# Shaping a minibinder against a Stutzerimonas stutzeri DUF2591 protein

A tyrosine on one of the target's strands is the most distinctive residue of this site, offering a binder both an aromatic ring and a hydrogen-bonding hydroxyl. Nonpolar neighbours extend that surface, and charged and polar residues fill out the site. The target is a DUF2591 domain-containing protein from Stutzerimonas stutzeri, and its partner is a helical minibinder of 86 residues. All structures and binding outcomes here are computed, not measured.

Target sequence: MTLVEVKTTELIGPALDWAVAKAEGYDEGWLLRQMNNPNPATRAIPAYSTDWSQGGPLIEQYRMHICPIVYDGIGMTQCWIDSCDNRFIDSTPLIAAMRCLVVAKLGDTVQIPSELIQ

Starting binder: SAESVRRLIELASSVLNALPDIEVGLRLYASVLRDVEEGRTGPAVLAEHVEAILEALAKAPGMDQEQAERLMRKAQRLLDAIRREQ

Computed backbone of the complex, before any changes:
């Protein structure tokens, strides 16, 4: 298992969710054990960007701005936190919010397990 | 395929948020989302989107070179997978 350094702005899916868990203080060793747990009934894989029950409380905790926008007839969501100059856009608010959190908490780069980077 | 569509949407989102020129990123992302909403998701259409993303990454002034190269490799792998569907 190898960690690779990537820019936080390019994270998506499981890699983004890993980064959110790290930003929220979960132990890296514990997270790696979840990834390597073969039993889906006991495995606790972060899913912040796809599961509102996980990501929603973080939106509330960090008082995130969630702004619907329309570009060329296509609806999207722009998200930001007052303490960070970066704004993030995605078609889903949860993804935009979790990107915003990771950049605000971890900065420009993060170490991600290589199996999460496709 | 549904997997290729998901990967394209995710790639376009990552590129939007990484490109220094947000307008270029928005045009690319919206173009993908429009075709997906309208059901135009055949392999040739998906490939055209990935090719546009590759071109934008190659021309991205001010972008971190390592990040651009990583995203271009990701885009190329997706393009190869789409072409195998044809």
């Amino acid at each position: 298992m190898t960690l690779v350094e990537v820019k936080t702005t390019e994270l998506i899916g499981p890699a983004l969710d890993w980064a959110v868990a790290k930003a929220e203080g979960y132990d890296e060793g514990w997270l790696l054990r979840q990834m390597n747990n073969p039993n889906p009934a006991t495995r606790a894989i972060p899913a912040y960007s796809t599961d509102w029950s996980q990501g929603g409380p973080l939106i509330e905790q960090y008082r995130m701005h969630i702004c619907p926008i329309v570009y060329d007839g296509i609806g999207m969501t722009q998200c930001w936190i007052d303490s960070c100059d970066n704004r993030f856009i995605d078609s889903t608010p949860l993804i935009a919010a979790m990107r915003c959190l990771v950049v605000a908490k971890l900065g420009d780069t993060v170490q991600i397990p290589s199996e999460l980077i496709q | 395929s549904a997997e290729s569509v998901r990967r394209l949407i995710e790639l376009a989102s990552s590129v939007l948020n990484a490109l220094p020129d947000i307008e270029v990123g928005l045009r690319l992302y919206a173009s993908v989302l429009r075709d997906v909403e309208e059901g135009r998701t055949g392999p040739a259409v998906l490939a055209e989107h990935v090719e546009a993303i590759l071109e934008a990454l190659a021309k991205a002034p001010g972008m971190d070179q390592e990040q651009a190269e990583r995203l271009m490799r990701k885009a190329q792998r997706l393009l190869d997978a789409i072409r195998r569907e044809q």

Binder helix 2 lies across the target's Y71, I74 and M76. Helix 1 meets the target's F88, I89, D90 and R99, while helix 4 reaches the target's K7, T9 and E10. Every substitution is made in the binder, on the running best.

## Design 1: R70F

The predicted binding verdict for R70F is steady. In helix 4, arginine forms a salt bridge with target E10 and rests against target V6. Phenylalanine gives up both but lies against target E10, which may compensate. The starting design remains the running best.

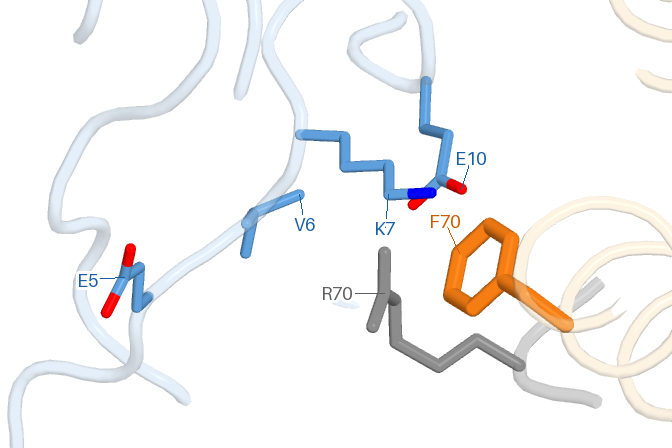
R70F beside target V6, K7 and E10, with the old side chain gray, the new one orange and target residues blue. The close-ups each come from a single predicted structure, whose polar contacts are dashed; the discussion ignores those that don't recur across predictions.

## Design 2: S13Y

The S13Y form is predicted to grip the target far less tightly. This helix 1 serine hydrogen-bonds to target D90 and R99, whereas the tyrosine variant has no reliable placement on the target. A large ring probably cannot fit where the small hydroxyl does. Serine stays.

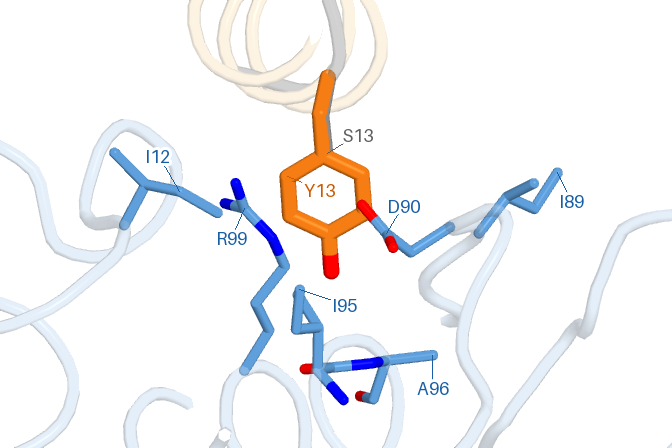
S13Y, laid onto the earlier design's pose, with target I89, D90 and R99.

## Design 3: L33T

Versus the running best, L33T is predicted to be the weaker binder. In helix 2, leucine sits against target I74 and S91. The variant's position is uncertain, but the shorter, more polar threonine plausibly covers that surface poorly. Leucine is kept.

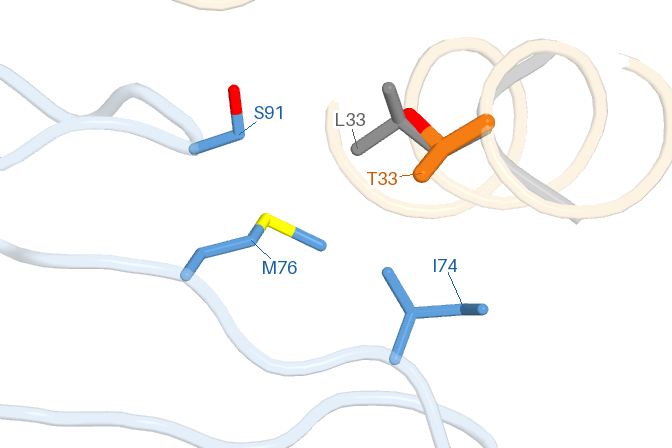
L33T near target I74, M76 and S91.

## Design 4: E23K and L33H

With E23K and L33H, the modelled hold is looser than the running best's. Both sit in helix 2, where E23 touches and hydrogen-bonds to target Y71, and L33 meets target I74 and S91. No dependable pose emerges. The charge reversal, the polar histidine or both could be responsible, and neither is retained.

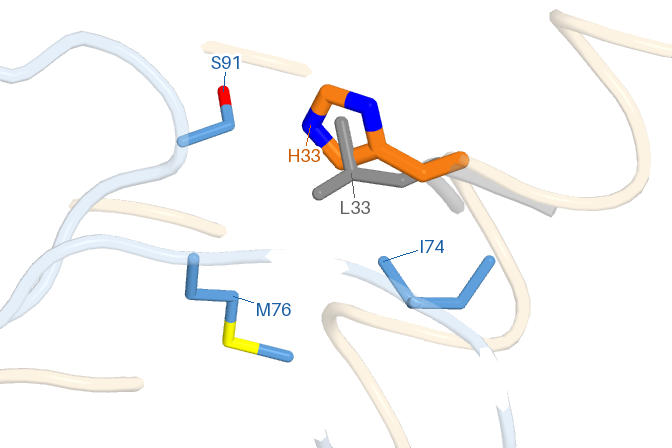
L33H near target I74, M76 and S91.

## Design 5: D64W

With D64W in place, the binder is expected to underperform the running best by a wide margin. This loop aspartate lies against target K7, and the variant cannot be placed with confidence. One contact hardly explains so large a loss, though a bulky indole might disturb the loop itself. Aspartate stays.

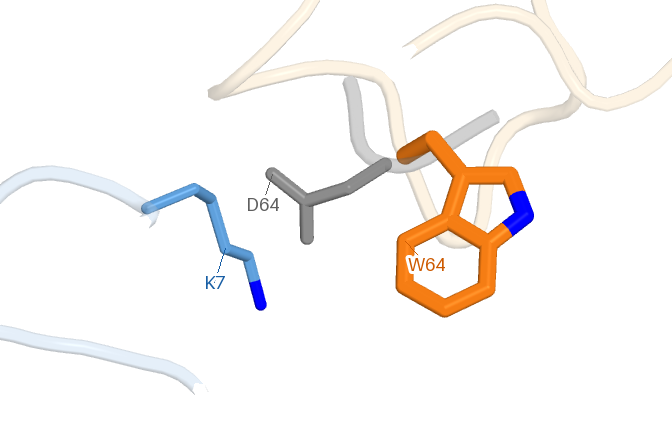
D64W, laid onto the earlier design's pose, with target K7.

## Design 6: R7F

With R7F, the target is predicted to be engaged about as well as by the running best. This helix 1 arginine has no lasting target contact, while phenylalanine leans on the target's last residue, Q118. The added contact brings no clear benefit, and the substitution is dropped.

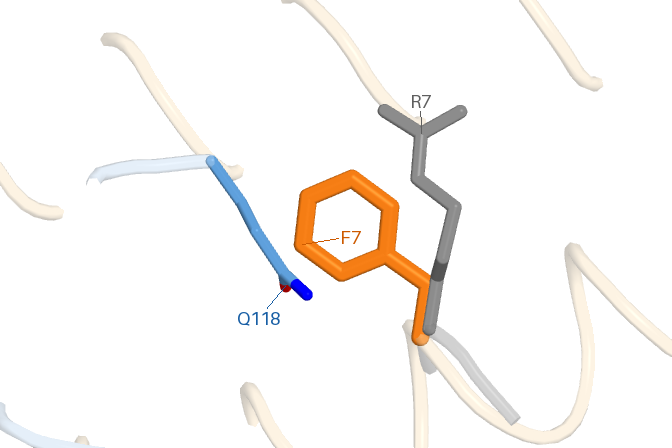
R7F beside target Q118.

## Design 7: S14T

For S14T, the computed binding verdict is an improvement. In helix 1, serine touches target E10 and hydrogen-bonds to its backbone. Threonine still touches that residue but bonds to target R99 instead. Its extra methyl may orient the hydroxyl favorably, although other contacts shift too, with binder L71 now meeting target E10. This becomes the running best.

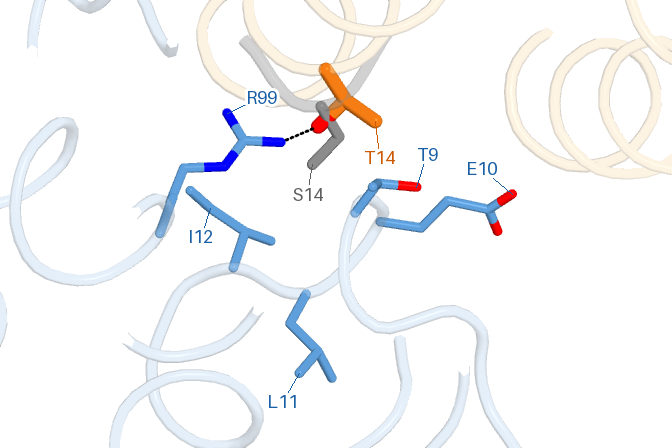
S14T among target E10, I12 and R99.

## Design 8: R7E and T14S

The form carrying R7E and T14S is predicted to grip less tightly. Glutamate loses arginine's faint contact with target Q118. Serine keeps the hydrogen bond to target R99 but no longer rests on target E10. That lost packing may matter, but this pair cannot separate the two effects. Both are discarded.

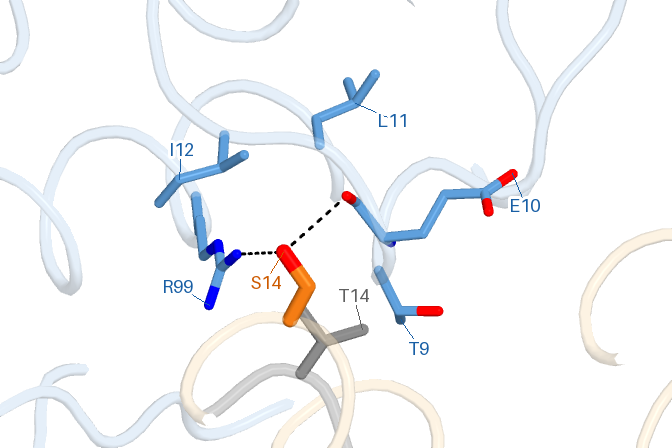
T14S among target E10, I12 and R99.

## Design 9: E37R

Versus the running best, E37R is the stronger binder in prediction. In helix 2, glutamate only grazes target I74, and arginine only grazes target G73 and I74, so contacts do not explain the gain. A positive charge may suit the neighbourhood of target D72 better than a negative one. E37R joins the running best.

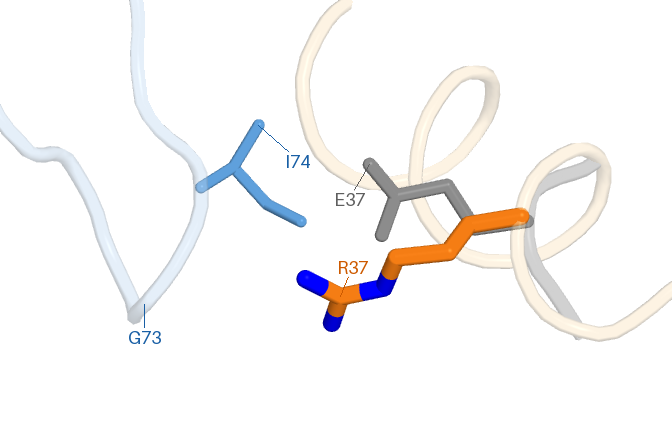
E37R beside target G73 and I74.

## Design 10: E10D

Judged against the running best, the E10D variant's modelled hold is neither firmer nor looser. The binder's own E10, in helix 1, lies against target I12, as does the shorter aspartate. A hydrogen bond from binder R77 to the backbone of target Q118 disappears at no evident cost. Glutamate is kept.

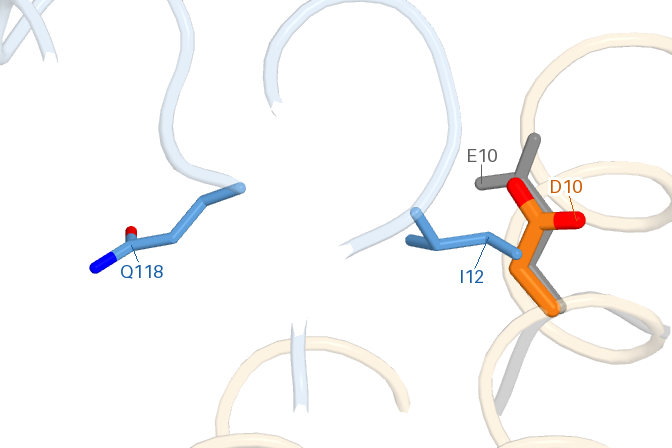
Binder E10D with target I12 and Q118.

## Design 11: E10I and N17F

With E10I and N17F, the binder is predicted to fall far short of the running best. In helix 1, binder E10 touches target I12, while N17 meets target F88 and hydrogen-bonds to the backbone of target I89. The variant has no trustworthy pose. Phenylalanine's side chain cannot make that bond, a plausible cause, but isoleucine may contribute. Neither is carried forward.

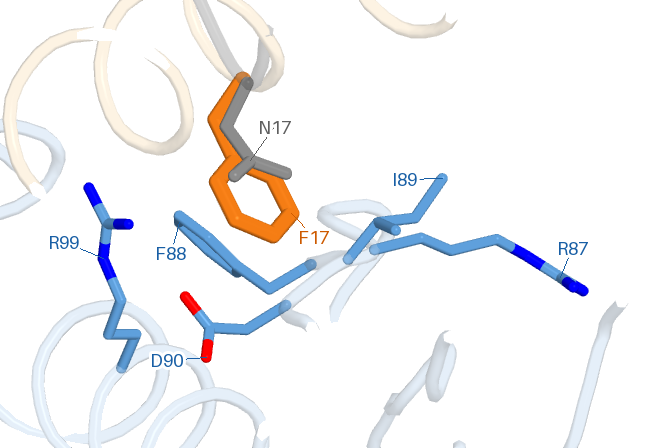
N17F, laid onto the earlier design's pose, with target F88, I89 and R99.

## Design 12: R37N

With R37N, the modelled complex engages the target worse than the running best does. Arginine skims target G73 and I74, and asparagine skims only I74. Such faint contacts say little, but arginine's advantage over both glutamate and asparagine suggests that positive charge or reach helps here. Arginine stays.

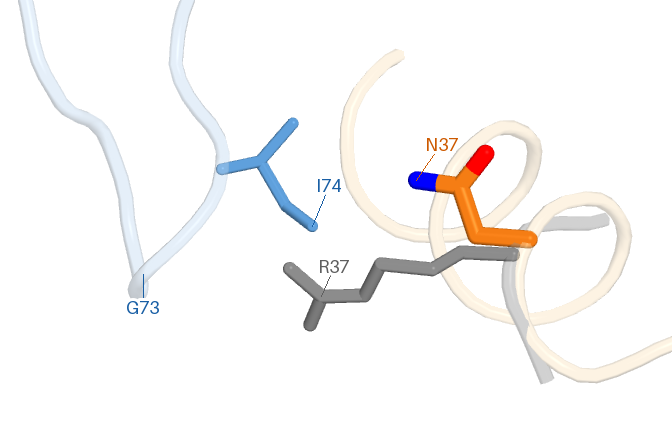
R37N beside target G73 and I74.

## Design 13: I9R and R73E

The predicted verdict for I9R with R73E is improved binding. In helix 1, an isoleucine with no stable target contact becomes an arginine that hydrogen-bonds to target S91. Position 73, in helix 4, makes no lasting contact in either form. Binder S13 also gains a bond to the backbone of target I89, and binder L33 reaches target M76. Neither substitution is tested alone, so the credit belongs to the pair, and both enter the running best.

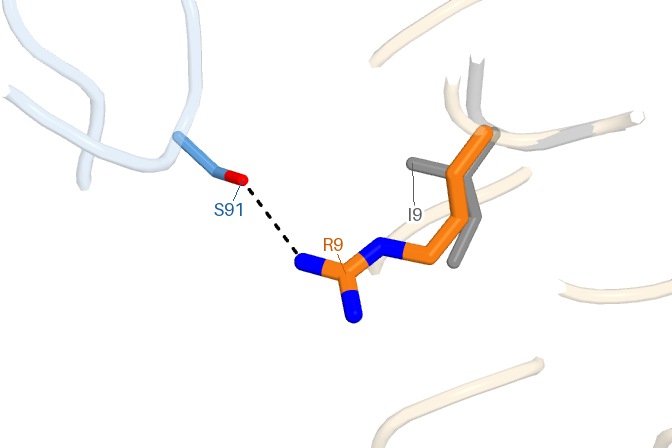
I9R beside target S91.

## Design 14: A81R

The A81R form is expected to grip the target about as tightly as the running best. Neither side chain at this helix 4 position keeps contact with the target, which fits the unchanged outcome. Alanine stays.

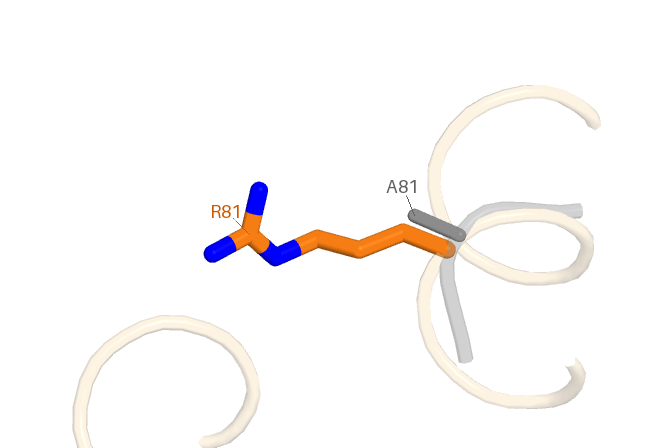
A81R, with no target residue close enough to be drawn.

## Design 15: T14S

Versus the running best, T14S is computed to be the weaker binder. Threonine rests on target E10 and hydrogen-bonds to target R99, while serine here scarcely reaches either. Binder S13 and R77 also lose their bonds to the target backbone, and new contacts with target K7 and T9 apparently do not make up for it. This lone reversal supports threonine, which is retained.

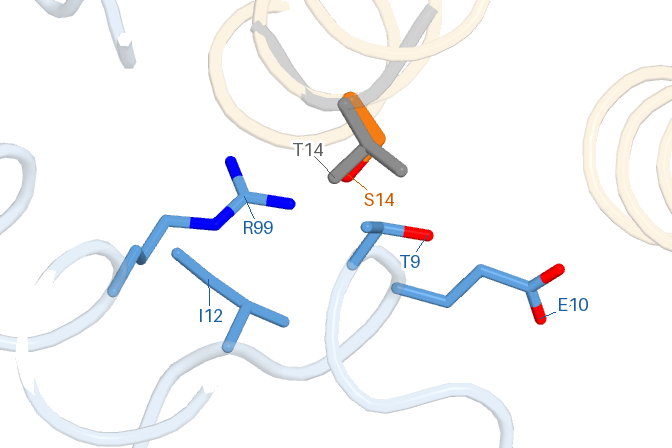
T14S with target T9, E10, I12 and R99.

## Design 16: R34F

The R34F variant's predicted hold is looser than that of the running best. This helix 2 arginine forms a salt bridge with target D72, hydrogen-bonds to its backbone and lies against target I74. Phenylalanine preserves only the I74 contact, suggesting that packing cannot replace the polar interactions. Arginine is kept.

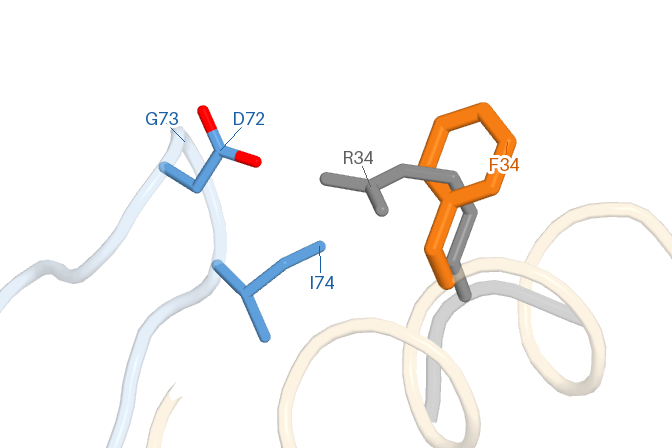
R34F with target D72, G73 and I74.

## Design 17: R70L

With R70L, the binder is predicted to underperform the running best badly. Leucine loses the salt bridge to target E10 and finds no stable contact in its place. Charge alone is an incomplete explanation, because phenylalanine is tolerated in the starting design. Keeping some contact with target E10 may be what counts, or the intervening substitutions may have made arginine more important. It stays.

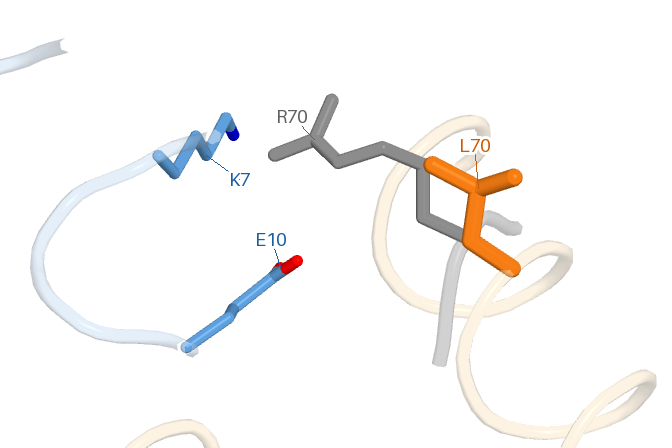
R70L near target K7 and E10.

## Design 18: R7H and R34Q

With R7H and R34Q, predicted engagement of the target is worse than for the running best. Histidine loses a glancing contact with target Q118. Glutamine still meets target I74 but makes neither interaction with target D72. The resemblance to R34F points toward position 34, without excluding an effect of R7H. Both are dropped.

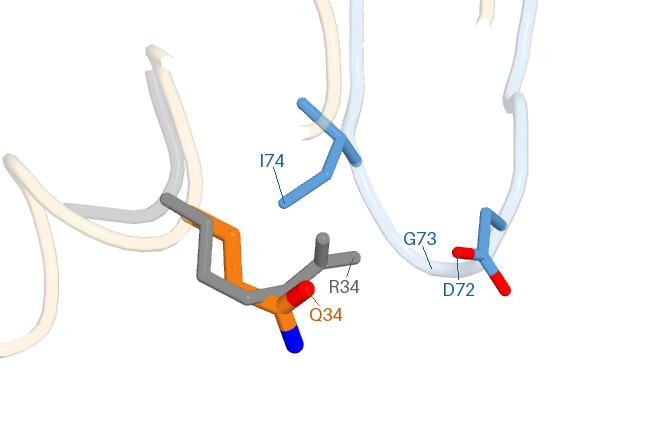
R34Q with target D72, G73 and I74.

## Design 19: R6K and Q67E

For R6K with Q67E, the computed binding verdict is steady. In helix 1, lysine brushes target Q118 just as arginine does. In helix 4, a glutamine lightly touching target T9 and E10 becomes a negative charge close to target E10. Repulsion would be reasonable, yet the pair shows no net penalty. The running best is unchanged.

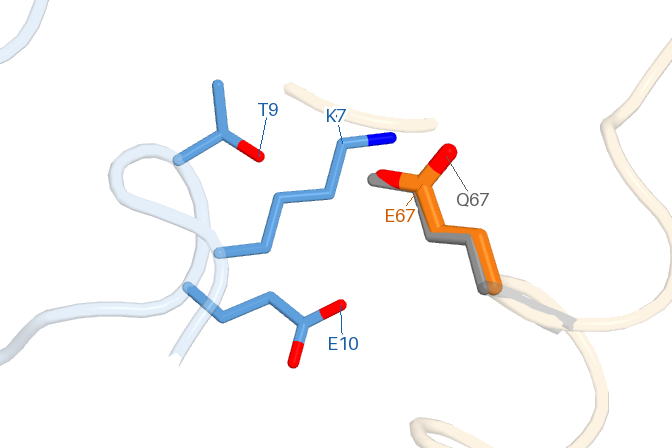
Q67E near target K7, T9 and E10.

## The final design

Design 13 is the best overall, carrying I9R, S14T, E37R and R73E. It is predicted to bind far better than the starting design, and its interface is modelled with confidence.

Final binder: SAESVRRLRELASTVLNALPDIEVGLRLYASVLRDVREGRTGPAVLAEHVEAILEALAKAPGMDQEQAERLMEKAQRLLDAIRREQ

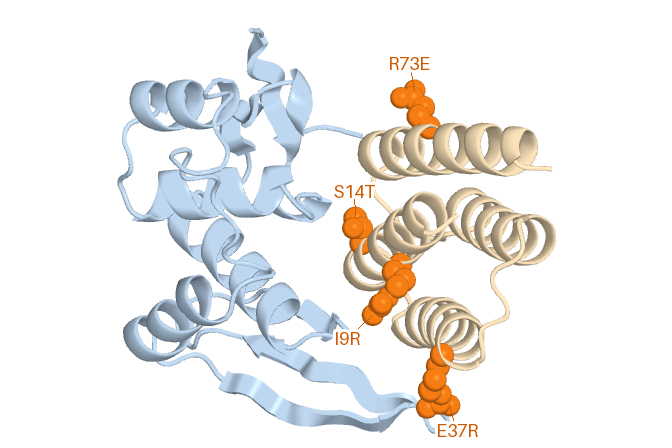
The final complex, with the target pale blue, the binder pale orange and the side chains of I9R, S14T, E37R and R73E as orange spheres.

## What this target wants from a binder

On binder helix 1, the predictions favor compact hydrogen-bonding side chains: serine at 13 for target I89, D90 and R99, threonine over serine at 14 for target E10 and R99, and probably asparagine at 17 for the backbone of target I89. Arginine at 9 reaches target S91 and is favored together with glutamate at 73.

On binder helix 2, they favor nonpolar packing flanked by positive charge: leucine at 33 against target I74 and M76, arginine at 34 paired with target D72, and another arginine at 37. Binder E23, L26, Y29 and A30 complete this face, though none is tested alone. On helix 4, position 70 appears to need a side chain that reaches target E10, as arginine does.

The predictions argue against tyrosine at binder position 13, tryptophan at 64, leucine at 70 and the E10I and N17F pair. They also disfavor the polar replacements tried at 33 and the neutral ones tried at 34 and 37.